# Nanobody substitutions against a DUF2442 domain-containing protein

Target, a DUF2442 domain-containing protein: MKIIVDYNDSKSELKELKIHSAKYLADYAIRIKFNDGTEKVVDFKPFLSKSNHPSIKKYLDENKFSDFSLTDGNLNWNDYDLIFPIIDLYSGKIKE

Starting nanobody, numbered sequentially along its chain: EVQLVESGGRLVRTGGSLRLSCAASGFTGSPYFMGWFRQAPGKEREVVAAIRWSSGKGWHADFVKGRFTISRDNAKNTVYLQMNSLKPEDTAVYYCAAQGSPASDDWGLYWGQGTQVTVSS

The predicted pose of the binder on its target:
Amino acid sequence: MKIIVDYNDSKSELKELKIHSAKYLADYAIRIKFNDGTEKVVDFKPFLSKSNHPSIKKYLDENKFSDFSLTDGNLNWNDYDLIFPIIDLYSGKIKE
Amino acid sequence: EVQLVESGGRLVRTGGSLRLSCAASGFTGSPYFMGWFRQAPGKEREVVAAIRWSSGKGWHADFVKGRFTISRDNAKNTVYLQMNSLKPEDTAVYYCAAQGSPASDDWGLYWGQGTQVTVSS
């Protein structure tokens, strides 16, 4: 068993999952590269389409949904108006 | 295990056409997304086109719009990229990519080994 302690790069690899980069693809899908090197295409369409909440359904406007930023290693829409737990993005299990 | 097998890359003249194919196997059921990426020497891998499997709805990067068309054969779990009006700047290794359902064990982005497309002037 190898113990890895007290190095910033090791800290990134072992302690905290973050998004390194994200790019809107199309049709409410976002390509996300995580700091552990994995890449996933996360599909938000079922979440957005099934919501009855007007504050969520407004993101069916693709211009609004594609206008996100990366803040503190996570996706951020309109100053935290919409965010997701990073583990849900990583697992692909996006729910209301 | 998920496997992606690309084919169809070759040398072609500027203005020519080429069709790439990618067959997917090993998914539980059908793929969820499939698409094409490319990587030129010294550049990062970039998306060219993608397709949502359930609807067959495709998307194309702006730099290939009107020239490239993604399509699929649902029965064969195969995606195609029709490449027309090829330019020297389209020279790259083209990679097939596919992703299974988030609810399945094969969730994650899978890559083929790539197929070389070279467009001569």

All structures and binding outcomes here are computational predictions, and none has been measured.

## Gly29→Phe, Gln99→Leu, Trp107→Phe

Q: How does binding shift, if at all, with these three binder substitutions?

A: Predicted binding shifts sharply downward, and no reliable pose emerges. In the parent sequence (the best design so far), Gln99 hydrogen-bonds to the backbone of target Val41, which leucine's side chain cannot do. Binder Trp107 rests against target Lys40 and Tyr90 to Gly92, while Gly29 makes no lasting contact. No single substitution can be blamed.

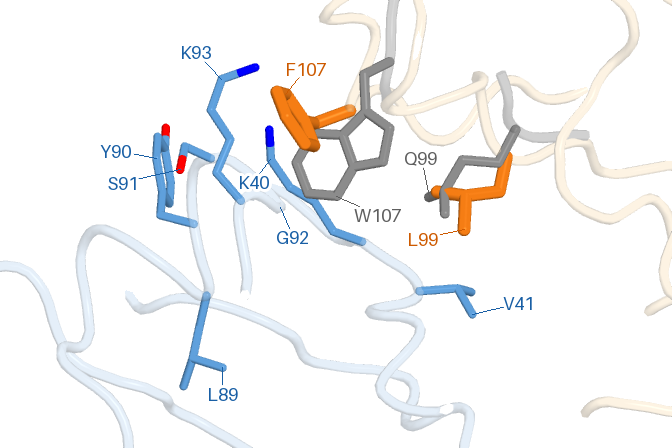
Trp107→Phe and Gln99→Leu overlaid on the parent pose near target Lys40, Val41 and Tyr90, with old side chains gray, new ones orange and target residues blue. Each close-up shows one of several predicted models, with close polar atoms joined by dashes; the text counts only contacts that most of the models share.

## Phe33→Met, Ala103→Arg, Leu109→Glu

Q: Do these substitutions weaken or strengthen the binder's grip?

A: They greatly weaken the predicted grip, and the mutant cannot be placed with confidence. Binder Phe33 and Leu109 originally both touch target Val41, while Ala103 grazes target Lys93. Leu109 also meets target Glu39, so a glutamate there might be repelled.

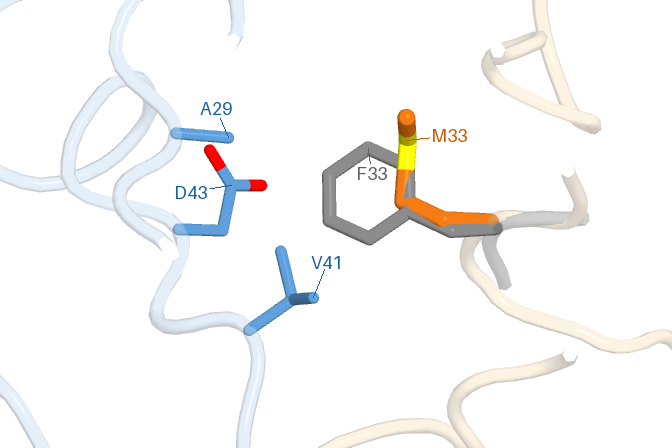
Phe33→Met overlaid on the parent pose, with target Ala29, Val41 and Asp43.

## Phe33→Trp, Arg52→Tyr, Gln99→Val

Q: Is this mutant a stronger or weaker binder than the parent sequence?

A: Far weaker, by prediction, with no dependable pose. Tyrosine cannot keep binder Arg52's salt bridges to target Asp27 and Asp43, valine lacks Gln99's hydrogen-bonding amide, and tryptophan may crowd target Val41. Any of these could contribute.

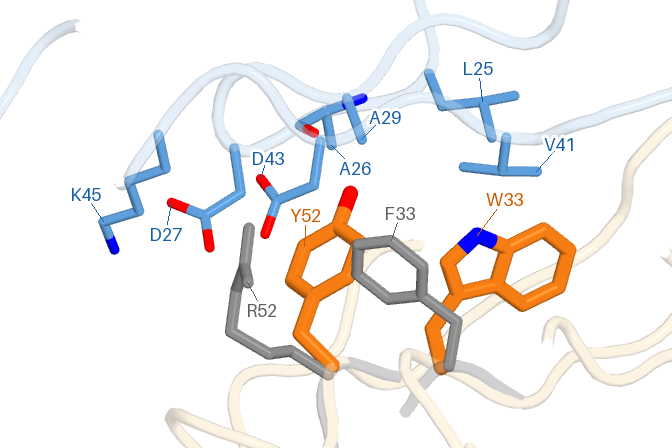
Arg52→Tyr and Phe33→Trp overlaid on the parent pose, with target Asp27, Val41 and Asp43.

## Arg52→Tyr, Trp107→Met

Q: Does this pair make a better or a worse binder?

A: A much worse predicted binder, whose position on the target is uncertain. Removing the CDR2 salt bridges together with the CDR3 ring beside target Tyr90 may cost too much.

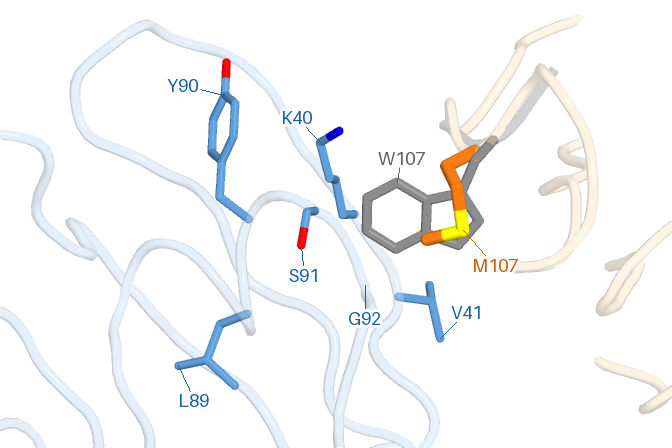
Trp107→Met overlaid on the parent pose, with target Lys40, Tyr90 and Gly92.

## Trp59→Ile

Q: Is Trp59→Ile deleterious to binding?

A: Yes, it is predicted to be deleterious. In CDR2, tryptophan lies against target Ala26, whereas isoleucine touches both Ala26 and Asp27. These contacts do not explain the decline.

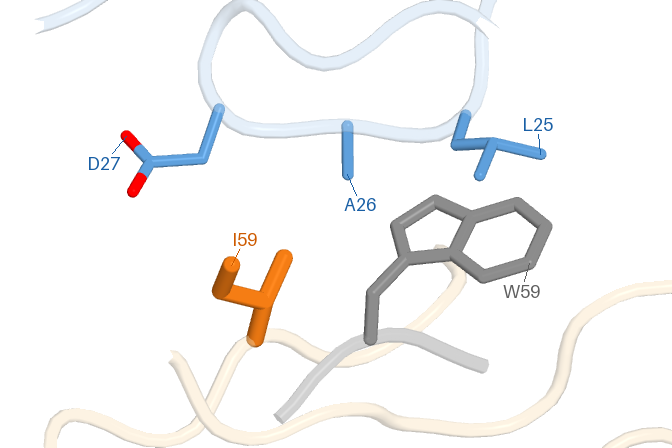
Trp59→Ile beside target Leu25, Ala26 and Asp27.

## Pro31→Ile

Q: What is the effect of Pro31→Ile on binding?

A: Unfavourable: computed binding suffers greatly, although binder Trp107 and Leu109 gain backbone hydrogen bonds. Neither proline nor isoleucine steadily touches the target, so proline's rigid ring may matter by shaping CDR1.

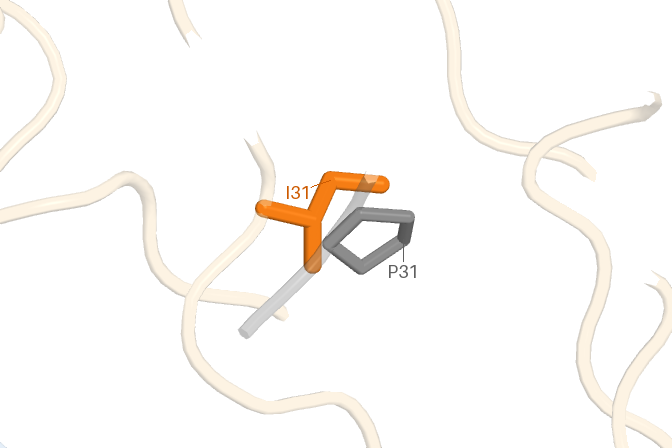
Pro31→Ile, with no target residue near enough to draw.

## Pro102→Asp, Leu109→Asn

Q: Which way, if any, does binding shift with this pair?

A: Steeply downward in the prediction, which finds no trustworthy pose. In the parent's CDR3, Pro102 sits against target Gly92, and Leu109 against target Glu39 and Val41. Polar replacements may suit this packing poorly.

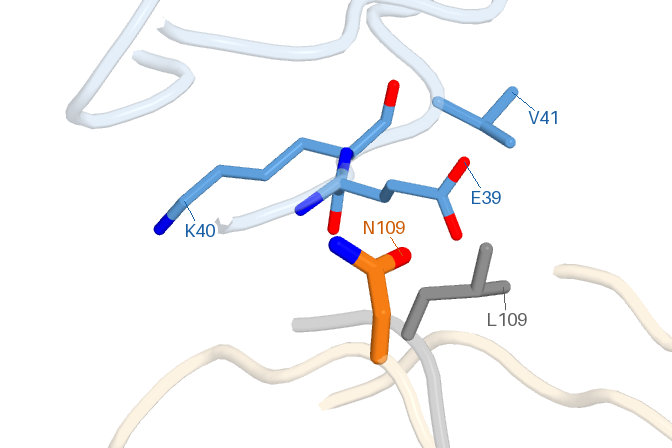
Leu109→Asn overlaid on the parent pose, with target Glu39, Lys40 and Val41.

## Trp59→Ile, Ala103→Gly, Gly108→Lys

Q: Does this combination weaken or strengthen the grip?

A: It strengthens the predicted grip, and this mutant replaces the starting design as the parent sequence. Where Ala103 grazed target Lys93, Gly103 forms a backbone-to-backbone hydrogen bond with target Ser91, perhaps helped by glycine's flexibility. Lys108 brushes target Thr38 to Lys40, where glycine had no stable contact, and binder Trp107 gains a backbone hydrogen bond to target Lys40.

Ile59 again touches target Ala26 and Asp27. Since it is unfavourable alone, the CDR3 changes probably supply the gain, though their shares are unknown.

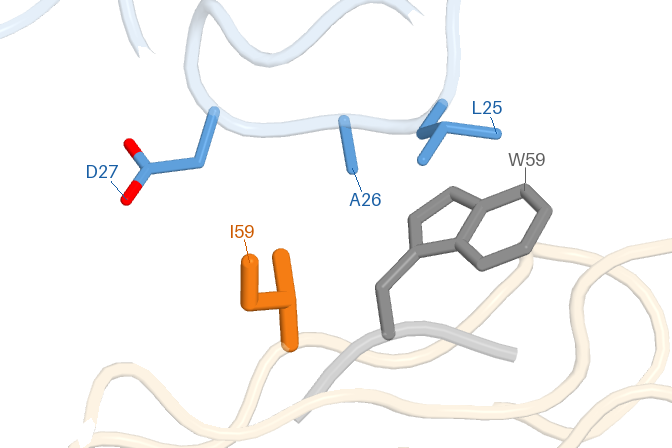
Trp59→Ile with target Leu25, Ala26 and Asp27.

## Arg52→Leu

Q: Is the Arg52→Leu mutant stronger or weaker than the parent sequence?

A: Stronger, as modelled, and it is carried forward. Arginine forms salt bridges with target Asp27 and Asp43 but sits near the target's positive Lys45. Leucine instead nestles against target Ala29 and Asp43. Compact packing and relief from repulsion may outweigh the lost bridges.

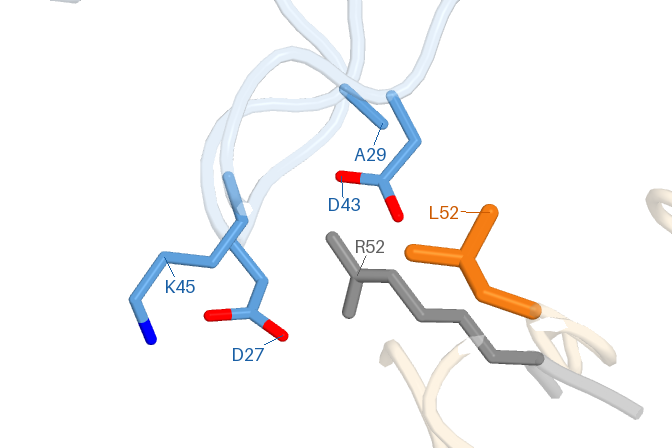
Arg52→Leu among target Asp27, Ala29, Asp43 and Lys45.

## Tyr32→Arg, Trp107→Leu

Q: Do these substitutions yield a better or a worse binder?

A: A far worse one in the model, without a settled pose. In the parent's CDR1, Tyr32 hydrogen-bonds to the backbone of target Asp43, while binder Trp107 bonds to the backbone of target Leu89 and Tyr90. Losing either aromatic residue could be responsible.

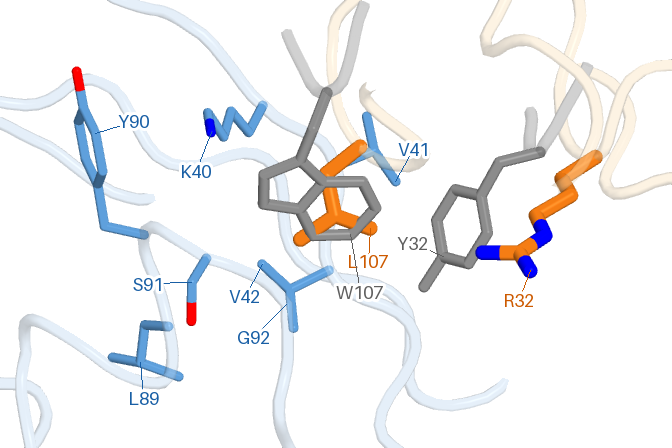
Trp107→Leu and Tyr32→Arg, with target Lys40, Leu89 and Tyr90.

## Tyr32→Lys, Ser54→Trp, Trp107→Tyr

Q: Is this set deleterious to binding?

A: Yes, severely so by prediction, and no convincing pose is found. Binder position 107 stays aromatic, but position 32 loses its ring, and a bulky tryptophan replaces a serine that only skims target Asp43. Their effects cannot be separated.

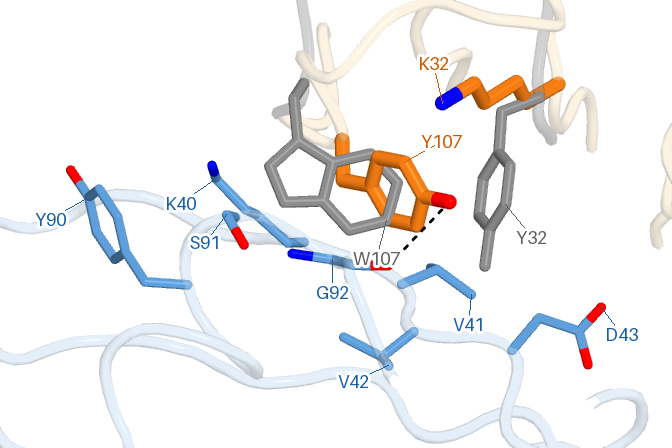
Trp107→Tyr and Tyr32→Lys, with target Lys40, Asp43 and Tyr90.

## Ser101→Gly

Q: How does Ser101→Gly affect binding?

A: Predicted binding is essentially unaltered, and the parent sequence keeps serine. Neither residue at this CDR3 position makes lasting contact with the target, which may explain the tolerance.

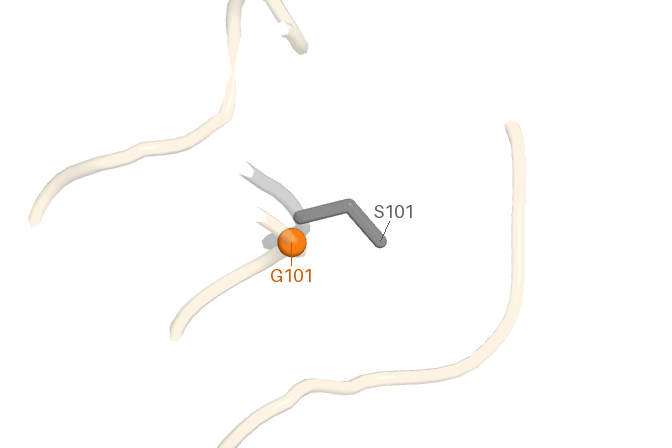
Ser101→Gly, with no target residue close enough to show.

## Tyr32→Leu, Lys57→Gln, Gln99→Glu

Q: How does binding shift, if at all, in this mutant?

A: It is predicted to shift far downward. Binder Leu32 loses the hydrogen bond to target Asp43, and Gln57 loses contact with target Asp27. Glu99 keeps glutamine's contacts with target Lys40 and Val41, although its added charge could also carry a cost.

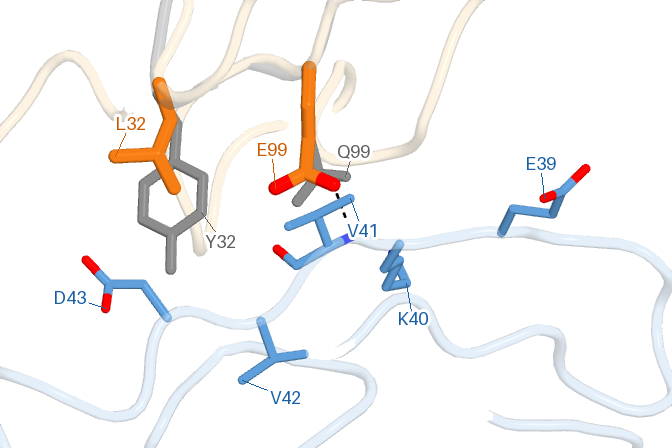
Gln99→Glu and Tyr32→Leu, with target Lys40, Val41 and Asp43.

## Leu52→Ile

Q: Does Leu52→Ile weaken or strengthen the grip?

A: Neither: the modelled grip is essentially unchanged, and leucine stays. Isoleucine keeps the contact with target Asp43 but not Ala29, suggesting that either compact, uncharged side chain serves.

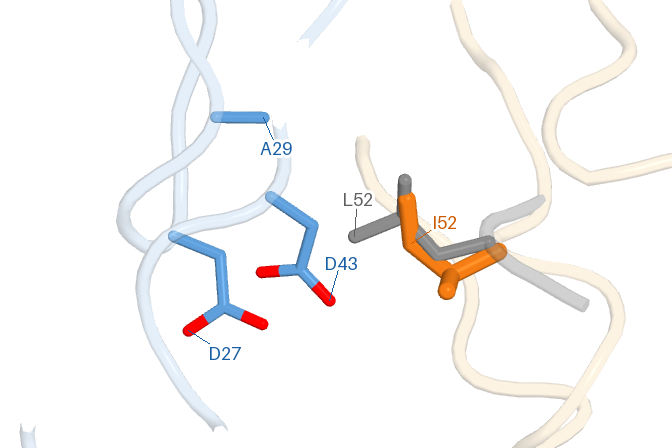
Leu52→Ile near target Asp27, Ala29 and Asp43.

## Leu109→Ile

Q: Is the Leu109→Ile mutant stronger or weaker than the parent sequence?

A: It is predicted to be about on par, and is not adopted. Isoleucine trades contact with target Arg31 for Lys40. It keeps the backbone hydrogen bond with target Glu39 and the packing against Glu39 and Val41, which probably matter more.

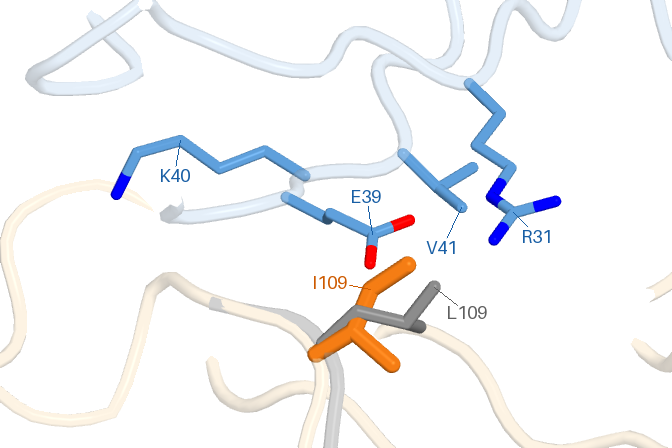
Leu109→Ile beside target Arg31, Glu39, Lys40 and Val41.

## Phe33→Met, Trp107→His

Q: Does this pair make the binder better or worse?

A: Worse, by prediction. Binder Met33 retains contact with target Val41 but loses Leu25. His107 keeps its backbone hydrogen bond to target Lys40, yet loses the packing there and tryptophan's bonds to target Leu89 and Tyr90. Reduced hydrophobic coverage at either position is a plausible cause.

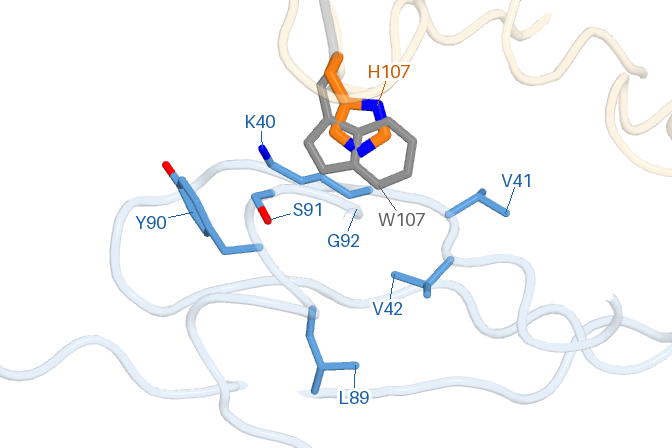
Trp107→His with target Lys40, Tyr90, Ser91 and Gly92.

## Ser54→Arg

Q: Is Ser54→Arg deleterious to binding?

A: No, it is predicted to be neutral, and serine stays. Where serine skims target Asp43, arginine forms salt bridges with Asp27 and Asp43 but also approaches target Lys45. As at binder position 52, repulsion may offset the attraction.

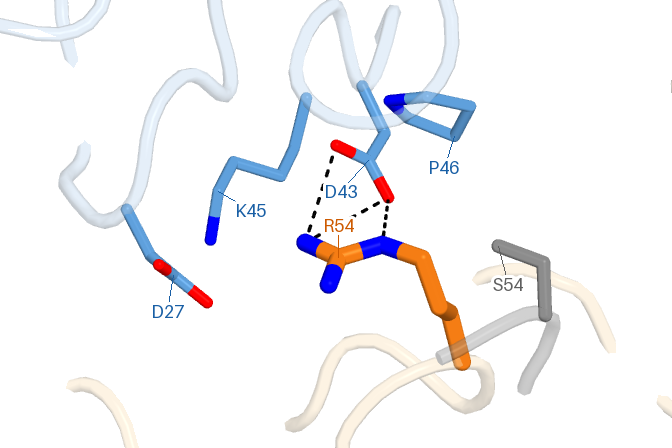
Ser54→Arg among target Asp27, Asp43, Lys45 and Pro46.

## Trp53→Arg, Trp107→Phe

Q: What effect does this pair have on binding?

A: Favourable: predicted binding improves, and both substitutions are kept. Binder Phe107 gives up tryptophan's hydrogen bonds to target Leu89 and Tyr90, but retains the backbone bond to target Lys40 and fits against Lys40, Tyr90, Ser91 and Gly92. CDR2 position 53 has no steady contact before or after. Elsewhere, binder Trp111 gains a hydrogen bond to target Glu39. Neither substitution can be credited alone.

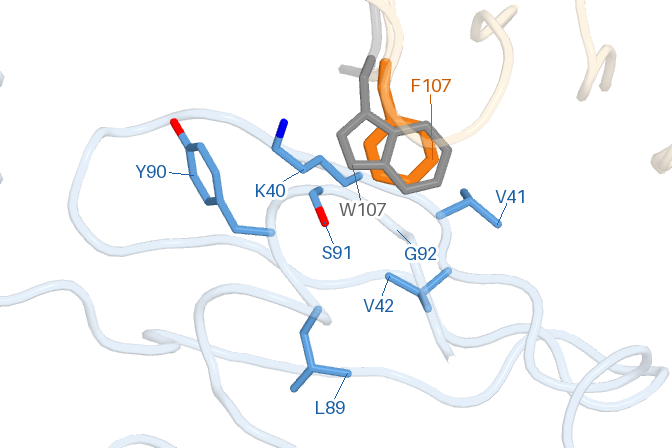
Trp107→Phe with target Lys40, Tyr90, Ser91 and Gly92.

## What the target wants from a binder

Best design overall: EVQLVESGGRLVRTGGSLRLSCAASGFTGSPYFMGWFRQAPGKEREVVAAILRSSGKGIHADFVKGRFTISRDNAKNTVYLQMNSLKPEDTAVYYCAAQGSPGSDDFKLYWGQGTQVTVSS

It carries Arg52→Leu, Trp53→Arg, Trp59→Ile, Ala103→Gly, Trp107→Phe and Gly108→Lys, and is predicted to bind far better than the start, with a confidently modelled interface.

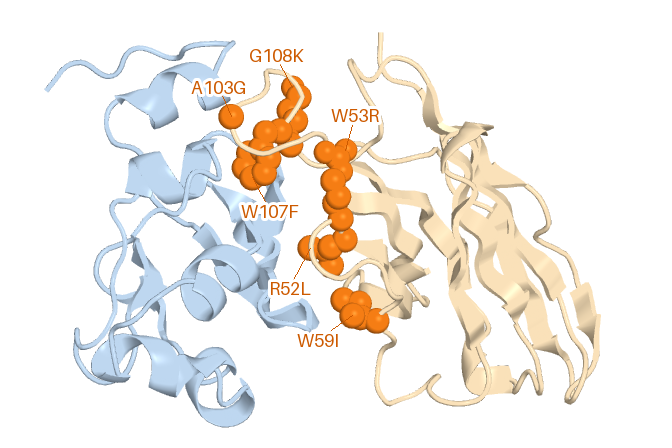
The whole final complex, with the target pale blue, the binder pale orange and side chains that differ from the start as orange spheres.

The predictions favour a CDR3 that combines packing with backbone hydrogen bonds along target Glu39 to Val41 and Tyr90 to Gly92. In the binder, that means Gln99, Pro102, Gly103, a hydrophobic ring at 107, and leucine or isoleucine at 109. They also favour Tyr32 by target Asp43, Phe33 against target Val41, and leucine or isoleucine at binder position 52. Except at 52 and 109, these preferences rest on contacts and combined substitutions.

The predictions argue against replacing binder Pro31 with isoleucine or making Trp59→Ile alone and, less certainly, against polar residues at 109 or losing the ring at 32. Arginine reaching toward target Asp27 and Asp43 brings no predicted advantage, probably because target Lys45 lies so close.